Substitutions in an antibody Fv designed against a bacterial coiled coil domain-containing protein

Target, a bacterial coiled coil domain-containing protein: MSDKELYRQKRQAQLDEWRAEVDKLKARASGASANTQLEMNKKIKSLESKIEEGKAKLSELSDASDDAWESLKDGVESAWDTLKSSVGDAAAKFKK

Starting Fv, with heavy (HC) and light (LC) chains each numbered sequentially: VH: QVQLVQSGAEVKKPGASVKVSCKASGYTFTFYIIHWVRQAPGQGLEWMGRIKANDGDTKYAPRLQDRVTMTRDTSTSTVYMELSSLRSEDTAVYYCAREPLYILGDIEYWGQGTTVTVSS VL: DVVMTQSPLSLPVTLGQPASISCKSSQSLLDDDGFKYLNWFQQRPGQSPRRLIYEAFIRSSGVPDRFSGSGSGTDFTLKISRVEAEDVGVYYCMQTLELPLTFGQGTRLEIK

The predicted pose of the binder on its target:
């Protein structure tokens, strides 16, 4: 398995994980108070948008040649950093 | 898939220390909290403490804080729990369990458990 | 610390009959956002705890729909509509409102 395919599989697994966590947030939101549900829906929409951006960046990397794909890693890592920040913002609201 | 794989069983004498590992895989390690929970034979569950994987921040149960240390290694996605000055009442199964930083109270995934036996 | 009290501690049940387990907390587990910081776990003999219910009422993936959770504030209930042989084990409630995480004493479910 090439280094590109190992990188792609790892990042794809992380996207699948975040999709599953968003689904849990949706289930949790359905039981929340009206104001909290509104706030959670905004954060969920933002997370979904960033997941789609990460998916698009990973697809661009996957479509690149084996010689060119490493130059696209910065875009993928930037999308992951954005997702990480958005997860941190959500965690700060519900931090214990 | 999400997995928490713990180190093997330990037999220790009173006064010794034990260090249990919990290796995480299948998820973004630094977005989660690892809790440690123990269960003495035939008894209920007791929370020991937790560590945040991102920055290593810890909180310990007051009863154990003088004897427990939790650390993590982000390069190996592994959390460690060390309990010192072991007593017979520390005989238990020790579990690690994962909680997301962004969904409080979501503690779904547990390690398989590590049996620690303290006997003279 | 939040004290969690389960009842009953021993629950013999005839196969196919309903079962109900109570969990009471020493303080409200409902926050201002409407979240209920109460989980239910099943522990089969020799196994790690398995989460059945989170946020008092949300069934975990793969948990049969004969399991349901309800309650709010300080009073919570786990119900099994029709007990099956595979349901034998100990059931724990756990609060996640604040540290330390605290558990009920456990309810041992047995087939009589």
């Amino acid at each position: 398995m090439s280094d590109k395919e190992l990188y792609r599989q790892k990042r794809q697994a992380q996207l699948d994980e975040w999709r599953a966590e968003v689904d849990k947030l949706k289930a949790r939101a359905s039981g929340a108070s009206a104001n909290t549900q509104l706030e959670m829906n905004k954060k969920i929409k933002s997370l979904e948008s960033k997941i789609e951006e990460g998916k698009a960046k990973l697809s661009e990397l996957s479509d690149a040649s084996d010689d060119a794909w490493e130059s696209l890693k910065d875009g993928v890592e930037s999308a992951w950093d954005t997702l990480k920040s958005s997860v941190g913002d959500a965690a700060a609201k519900f931090k214990k | 898939q999400v997995q928490l794989v713990q180190s093997g069983a330990e037999v220790k004498k009173p006064g010794a220390s034990v260090k249990v590992s919990c290796k995480a895989s299948g998820y973004t390690f630094t977005f989660y909290i690892i809790h440690w929970v123990r269960q003495a034979p035939g008894q209920g569950l007791e929370w020991m403490g937790r560590i945040k994987a991102n920055d290593g921040d810890t909180k310990y149960a007051p009863r154990l804080q003088d004897r427990v240390t939790m650390t993590r290694d982000t390069s190996t996605s592994t959390v460690y729990m060390e309990l010192s000055s072991l007593r017979s009442e520390d005989t238990a199964v020790y579990y690690c369990a994962r909680e997301p930083l962004y969904i409080l109270g979501d503690i779904e995934y547990w390690g398989q458990g590590t049996t620690v036996t303290v006997s003279s | 610390d939040v004290v969690m009290t389960q009842s009953p501690l021993s629950l013999p049940v005839t196969l196919g009959q309903p079962a109900s387990i109570s969990c009471k907390s020493s303080q409200s587990l409902l926050d201002d956002d409407g979240f209920k910081y109460l989980n239910w776990f099943q522990q089969r003999p020799g196994q790690s705890p398995r989460r059945l219910i989170y946020e008092a009422f949300i069934r975990s993936s793969g948990v049969p729909d004969r399991f349901s959770g309800s309650g709010s504030g300080t009073d919570f209930t786990l119900k099994i509509s029709r007990v099956e042989a595979e349901d034998v084990g100990v059931y724990y409630c756990m609060q996640t409102l604040e540290l330390p995480l605290t558990f009920g004493q456990g309810t041992r479910l047995e087939i009589k």

All structures and effects described here were predicted by a model, and none was measured experimentally.

Step 1. HC Leu104 in CDR-H3 was changed to Ala. The starting design could not be placed reliably on the target, so the leucine's contacts were unknown. The substitution was expected to enhance affinity, and the variant became the current lead. HC Ala104 formed a backbone hydrogen bond to target Arg28; the smaller side chain may have let the loop approach the helix.

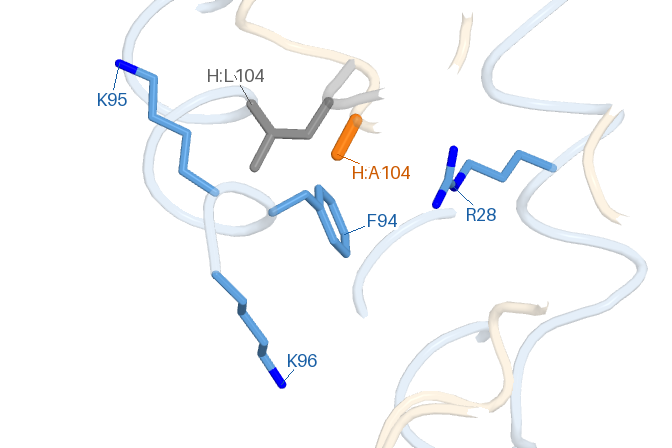
HC Leu104 to Ala near target Arg28, Lys95 and Lys96, with the old side chain gray, the new one orange and target residues blue. These views use one predicted model apiece and draw its polar contacts as dashes; the description keeps to bonds found in a majority of the models.

Step 2. LC Phe35 to Ile in CDR-L1 was combined with LC Tyr54 to Arg in the framework. The phenylalanine had rested against target Arg28, Ala32 and Met40, while the tyrosine had no consistent contact. The predicted effect was strongly negative, and the pair was discarded. No reliable complex emerged. Loss of aromatic packing was a plausible cause, although the substitutions were not separated.

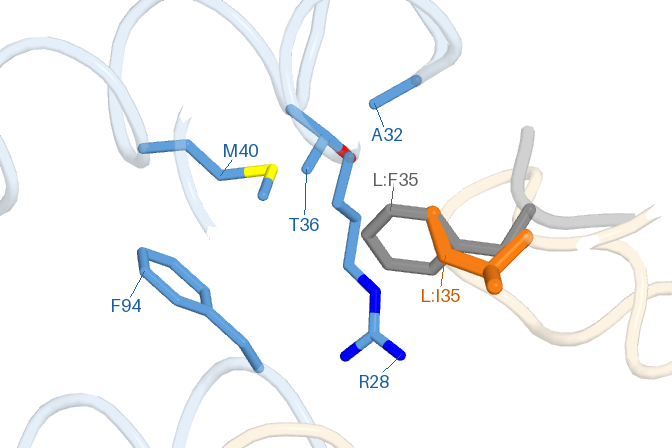
LC Phe35 to Ile beside target Arg28, Ala32, Thr36 and Met40.

Step 3. LC Asp33 to Gln and LC Lys36 to Ser were introduced in CDR-L1. The aspartate had touched target Thr36 and shared a backbone-to-backbone hydrogen bond with target Ser33; the lysine had no stable partner. By the model, this variant was far less likely to bind, and the current lead stood. Its placement was uncertain, so contacts could not show which substitution mattered.

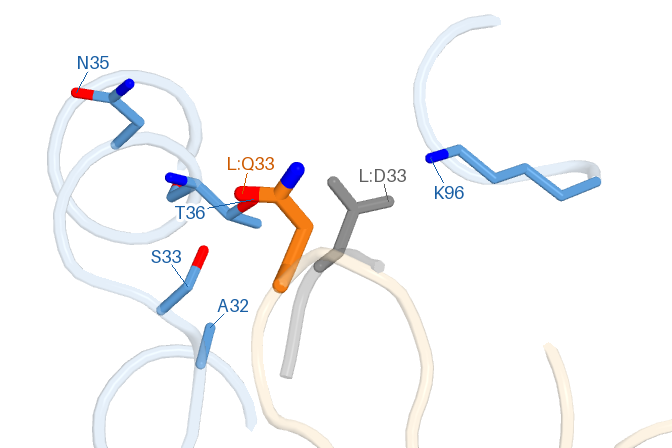
LC Asp33 to Gln, overlaid on the earlier pose, near target Ser33, Thr36 and Lys96.

Step 4. LC Phe57, a CDR-L2 residue without a persistent target contact, was changed to His. This was expected to reduce affinity and was not kept. The model no longer settled on a binding orientation, a result that the earlier contacts did not explain.

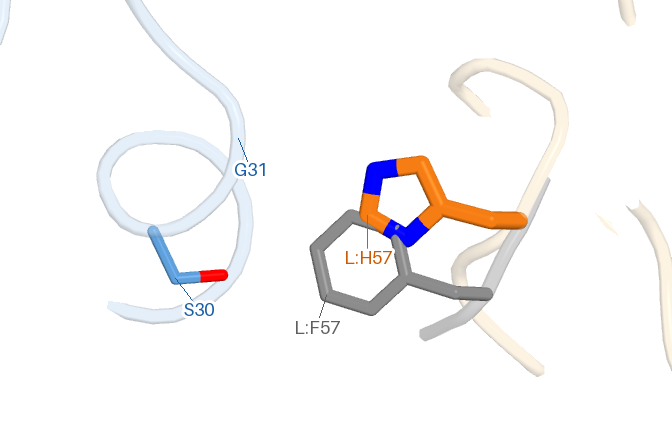
LC Phe57 to His beside target Ser30 and Gly31.

Step 5. HC Tyr102 to Leu in CDR-H3 was paired with LC Lys36 to Arg. The tyrosine had hydrogen-bonded to target Glu21 and packed against it and target Ala91; the lysine had no lasting contact. The predicted effect was strongly positive, and both entered the current lead. HC Leu102 lay against target Leu25, Val87, Ala90, Ala91 and Phe94, while LC Arg36 found no steady partner. HC Arg98 also ceased to sit near the like-charged target Lys24. Leucine probably suited this hydrophobic patch better than the larger, hydroxyl-bearing tyrosine, though its contribution was not isolated.

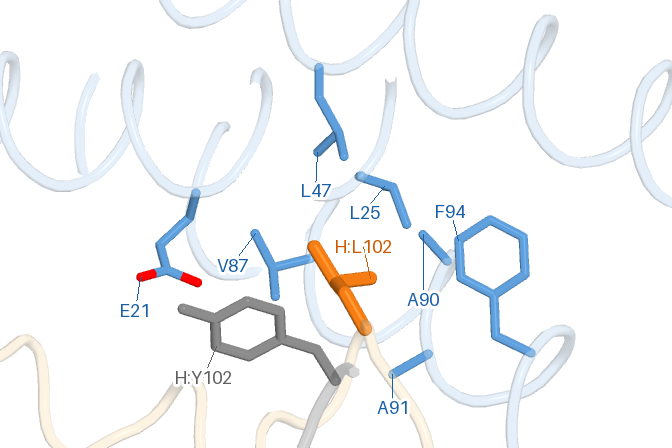
HC Tyr102 to Leu among target Glu21, Leu25, Val87, Ala90, Ala91 and Phe94.

Step 6. HC Leu101 to Val in CDR-H3 accompanied LC Asp33 to His. The leucine had contacted target Ala91, and the aspartate target Ser33 and Thr36. The pair was expected to reduce affinity greatly and was dropped. HC Val101 only grazed target Ala91, and HC Leu102 lost target Val87 and Phe94. LC His33 kept the backbone bond, hydrogen-bonded to target Thr36 and reached target Phe94. Poorer CDR-H3 packing or the lost negative charge may have outweighed those gains.

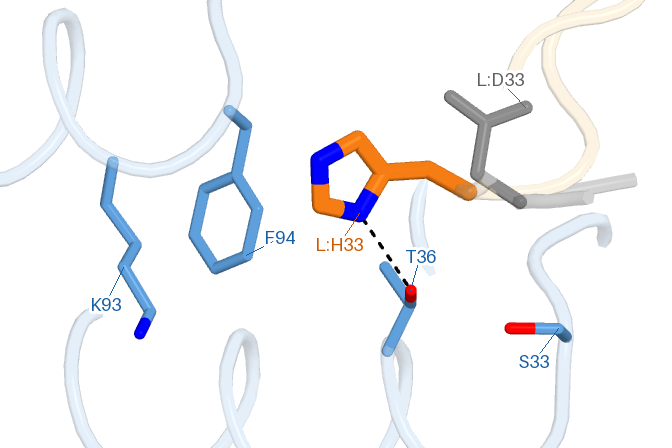
LC Asp33 to His near target Ser33, Thr36 and Phe94.

Step 7. HC Leu102 to Tyr was combined with LC Asp33 to Asn. The leucine had occupied the hydrophobic patch, and the aspartate had engaged target Ser33 and Thr36. The model rated binding far less likely, so neither was retained. HC Tyr102 packed only against target Glu21 and Val87, whereas LC Asn33 kept the aspartate's contacts and added a hydrogen bond to target Thr36. This suggested a preference for leucine, without excluding a cost from neutralizing the aspartate.

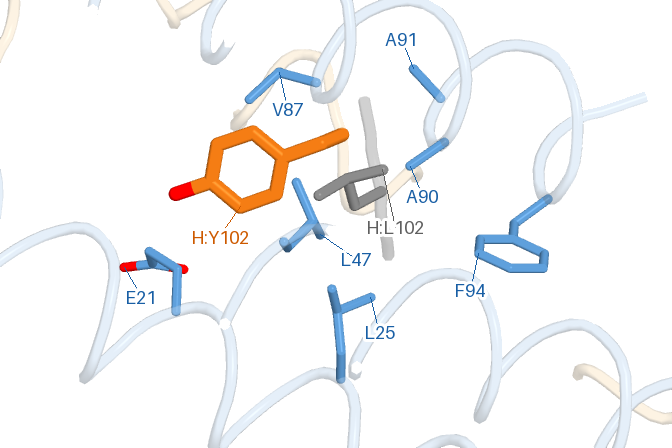
HC Leu102 to Tyr among target Glu21, Leu25, Val87 and Phe94.

Step 8. HC Thr28 in CDR-H1 was changed to Gly. The threonine had hydrogen-bonded to target Glu17 and Trp18 and packed against the latter. A large negative effect was predicted, and threonine stayed. Glycine preserved only the backbone bond to target Glu17, and HC Leu102 lost target Phe94. The threonine side chain probably helped anchor this edge of the interface.

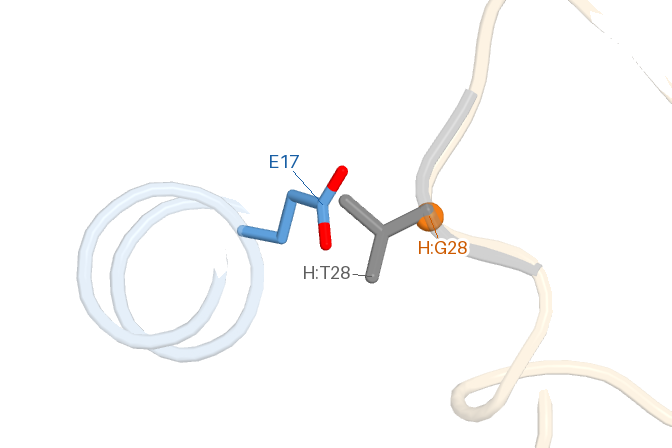
HC Thr28 to Gly near target Glu17, with the earlier binder overlaid on the new pose.

Step 9. HC Pro100 in CDR-H3, which had no regular target contact, was changed to Thr. The variant was more likely to bind, by the model, and became the current lead. In a shifted pose, HC Thr100 packed against target Lys24 and made a backbone hydrogen bond to target Lys95. HC Arg98 gained a salt bridge with target Glu21, and HC Tyr32 moved its hydrogen bond from target Glu21 to Glu17, although HC Thr28 lost its bond to target Trp18. Removing proline's backbone constraint may have allowed a better overall fit.

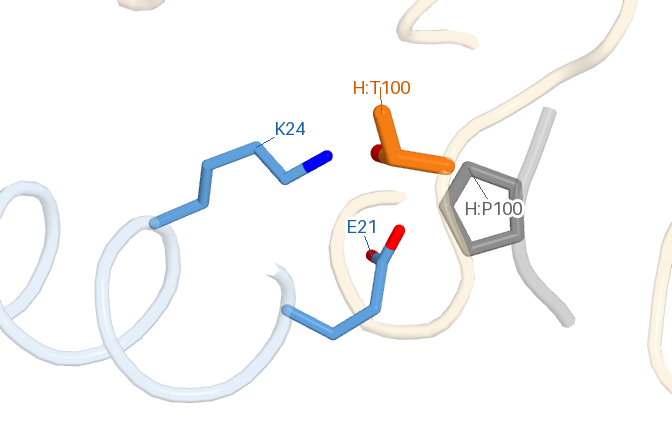
HC Pro100 to Thr near target Glu21 and Lys24, with the earlier binder overlaid on the new pose.

Step 10. LC Tyr54, which now lay against target Lys24, was changed to Lys. This was expected to reduce affinity sharply and was rejected. As with arginine in step 2, no dependable pose was obtained. An aromatic ring can pack along a lysine's hydrocarbon stem, whereas a positive side chain may have been repelled.

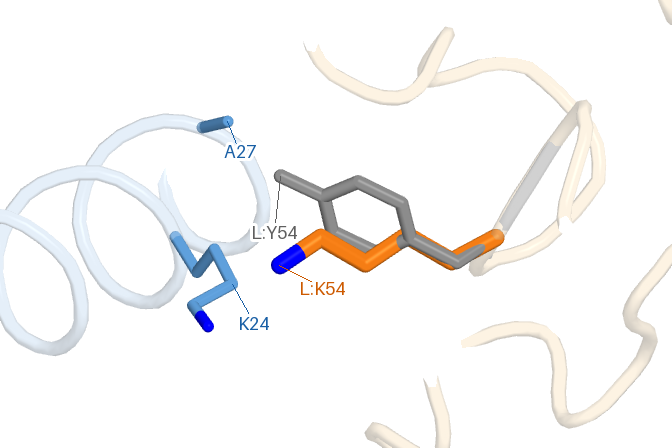
LC Tyr54 to Lys, overlaid on the earlier pose, near target Lys24 and Ala27.

Step 11. LC Tyr37 in CDR-L1, which had packed against target Lys96, was changed to Gly. The predicted effect was negative, leaving the current lead unchanged. Glycine made no sustained contact, and HC Ala104 also lost target Lys96, although HC Phe31 gained target Val87. The ring may have helped hold that lysine against both chains.

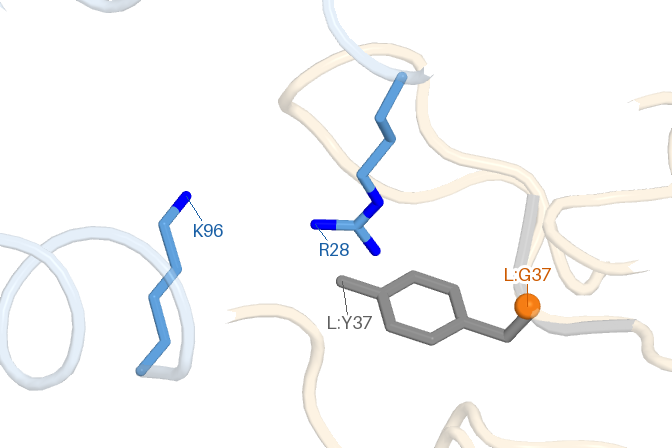
LC Tyr37 to Gly beside target Arg28 and Lys96.

Step 12. HC Glu108 to Gln in CDR-H3 was paired with LC Asp33 to Gln. The glutamate had formed a salt bridge with target Lys24 while lying near the like-charged target Glu21. The aspartate by now had a salt bridge with target Lys96 and hydrogen bonds to target Ser33 and Thr36. Binding became less likely, by the model, and both substitutions were set aside. HC Gln108 hydrogen-bonded to target Lys24, and LC Gln33 kept the backbone bonding but not the hydrogen bond to target Thr36. Neither salt bridge survived, which probably outweighed any relief of repulsion.

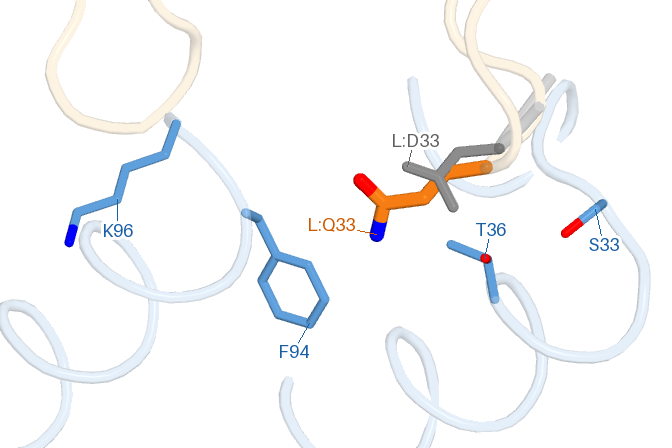
LC Asp33 to Gln near target Ser33, Thr36 and Lys96.

Step 13. HC Leu102 to Arg and HC Ile103 to Val were made together. The leucine had contacted target Glu21, Leu25, Ala90 and Ala91, and the isoleucine target Lys24 and Arg28. The predicted effect was strongly negative, and neither was carried forward. The complex could not be modelled with confidence. Placing a charge in the hydrophobic patch was a likely cause, though the shorter valine may have contributed.

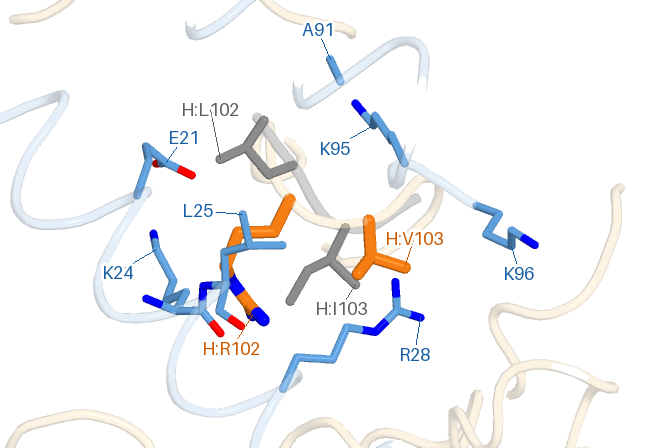
HC Leu102 to Arg and HC Ile103 to Val, overlaid on the earlier pose, near target Lys24, Leu25, Arg28 and Ala91.

Step 14. HC Tyr27 to His in CDR-H1 accompanied LC Phe35 to Trp. The tyrosine had only brushed target Glu17, while the phenylalanine had contacted target Arg28, Ala32, Thr36, Met40 and Lys96. The pair was expected to reduce affinity substantially and was discarded. HC His27 remained marginal, and LC Trp35 kept its predecessor's partners except target Lys96. These small contact changes did not readily explain so large an effect.

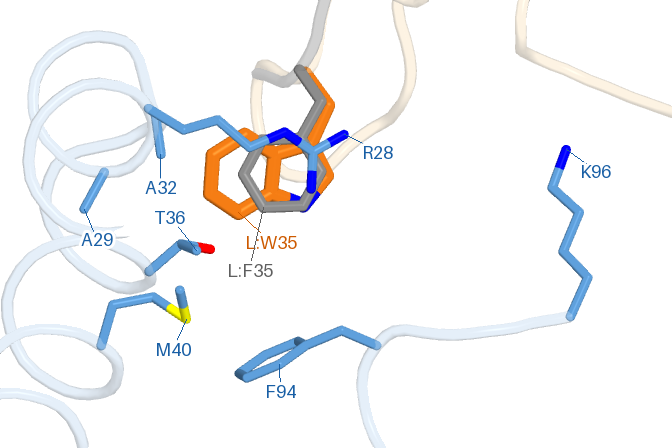
LC Phe35 to Trp among target Arg28, Ala32, Thr36, Met40 and Lys96.

Step 15. HC Ile33 to Tyr in CDR-H1 was combined with HC Gly105 to Asn in CDR-H3. The isoleucine had scarcely reached target Lys95, and the glycine had no stable contact. The predicted effect was positive, and both joined the current lead. HC Tyr33 likewise only grazed that lysine, and HC Asn105 gained no steady partner. The contacts therefore did not explain the gain, and neither substitution could be credited alone.

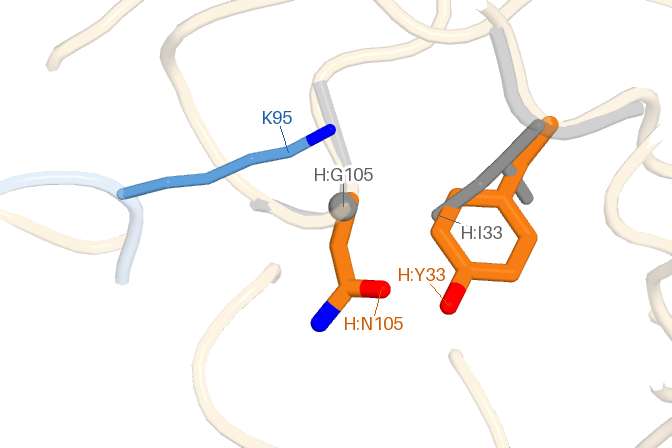
HC Ile33 to Tyr and HC Gly105 to Asn, with target Lys95.

Step 16. HC Leu102, still against target Glu21, Leu25, Ala90 and Ala91, was changed to Glu. By the model, the variant was much less likely to bind, and leucine was retained. HC Glu102 packed only against target Leu25, and HC Glu108, LC Asp33 and LC Phe35 each lost some contact. Like the tyrosine and arginine variants, this suggested that the patch accommodated polar or charged groups poorly.

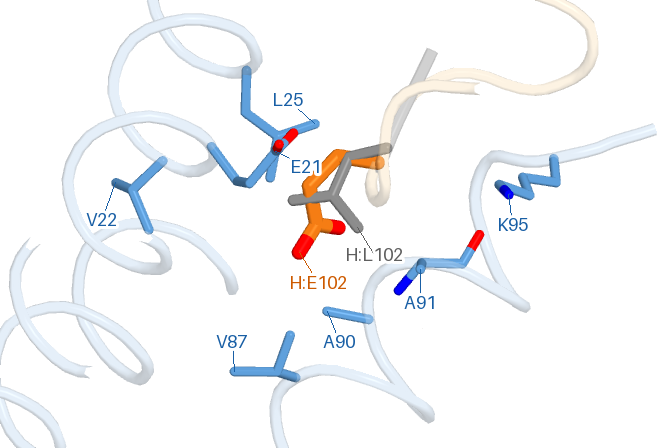
HC Leu102 to Glu among target Glu21, Leu25, Ala90 and Ala91.

The best design overall came from step 15. It carried HC Ile33 to Tyr, Pro100 to Thr, Tyr102 to Leu, Leu104 to Ala and Gly105 to Asn, plus LC Lys36 to Arg. Its interface was confidently predicted, and by the model it was far more likely to bind than the starting Fv.

Final sequence: VH: QVQLVQSGAEVKKPGASVKVSCKASGYTFTFYYIHWVRQAPGQGLEWMGRIKANDGDTKYAPRLQDRVTMTRDTSTSTVYMELSSLRSEDTAVYYCARETLLIANDIEYWGQGTTVTVSS VL: DVVMTQSPLSLPVTLGQPASISCKSSQSLLDDDGFRYLNWFQQRPGQSPRRLIYEAFIRSSGVPDRFSGSGSGTDFTLKISRVEAEDVGVYYCMQTLELPLTFGQGTRLEIK

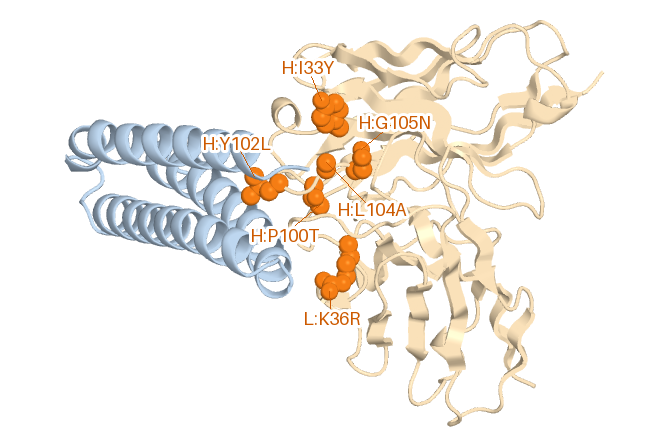
The final complex, with the target pale blue, the binder pale orange and side chains differing from the start as orange spheres.

Against this target, the predictions favored a hydrophobic CDR-H3 core: HC Leu102 on target Leu25, Ala90 and Ala91, HC Leu101 on target Glu21 and Val87, and HC Ile103 along target Lys24 and Arg28. Beside it, they preferred threonine to proline at HC 100 and a small alanine to leucine at HC 104. Complementary charges surrounded the core, with HC Arg98, HC Glu99, HC Glu108, LC Asp33 and LC Glu55 paired with target Glu21, Lys95, Lys24, Lys96 and Arg28, respectively. The model also favored a hydrogen-bonding threonine at HC 28, near target Glu17, and the aromatic LC Phe35, Tyr37 and Tyr54 against the target's long basic side chains, together with LC Phe57, which ended against target Gly31.

The predictions disfavored charge at HC 102, a positive residue at LC 54, histidine at LC 57, and glycine at HC 28 or LC 37. Every replacement of LC Asp33 or LC Phe35 also lowered predicted affinity, but always alongside another substitution, so the case for keeping those residues was less direct.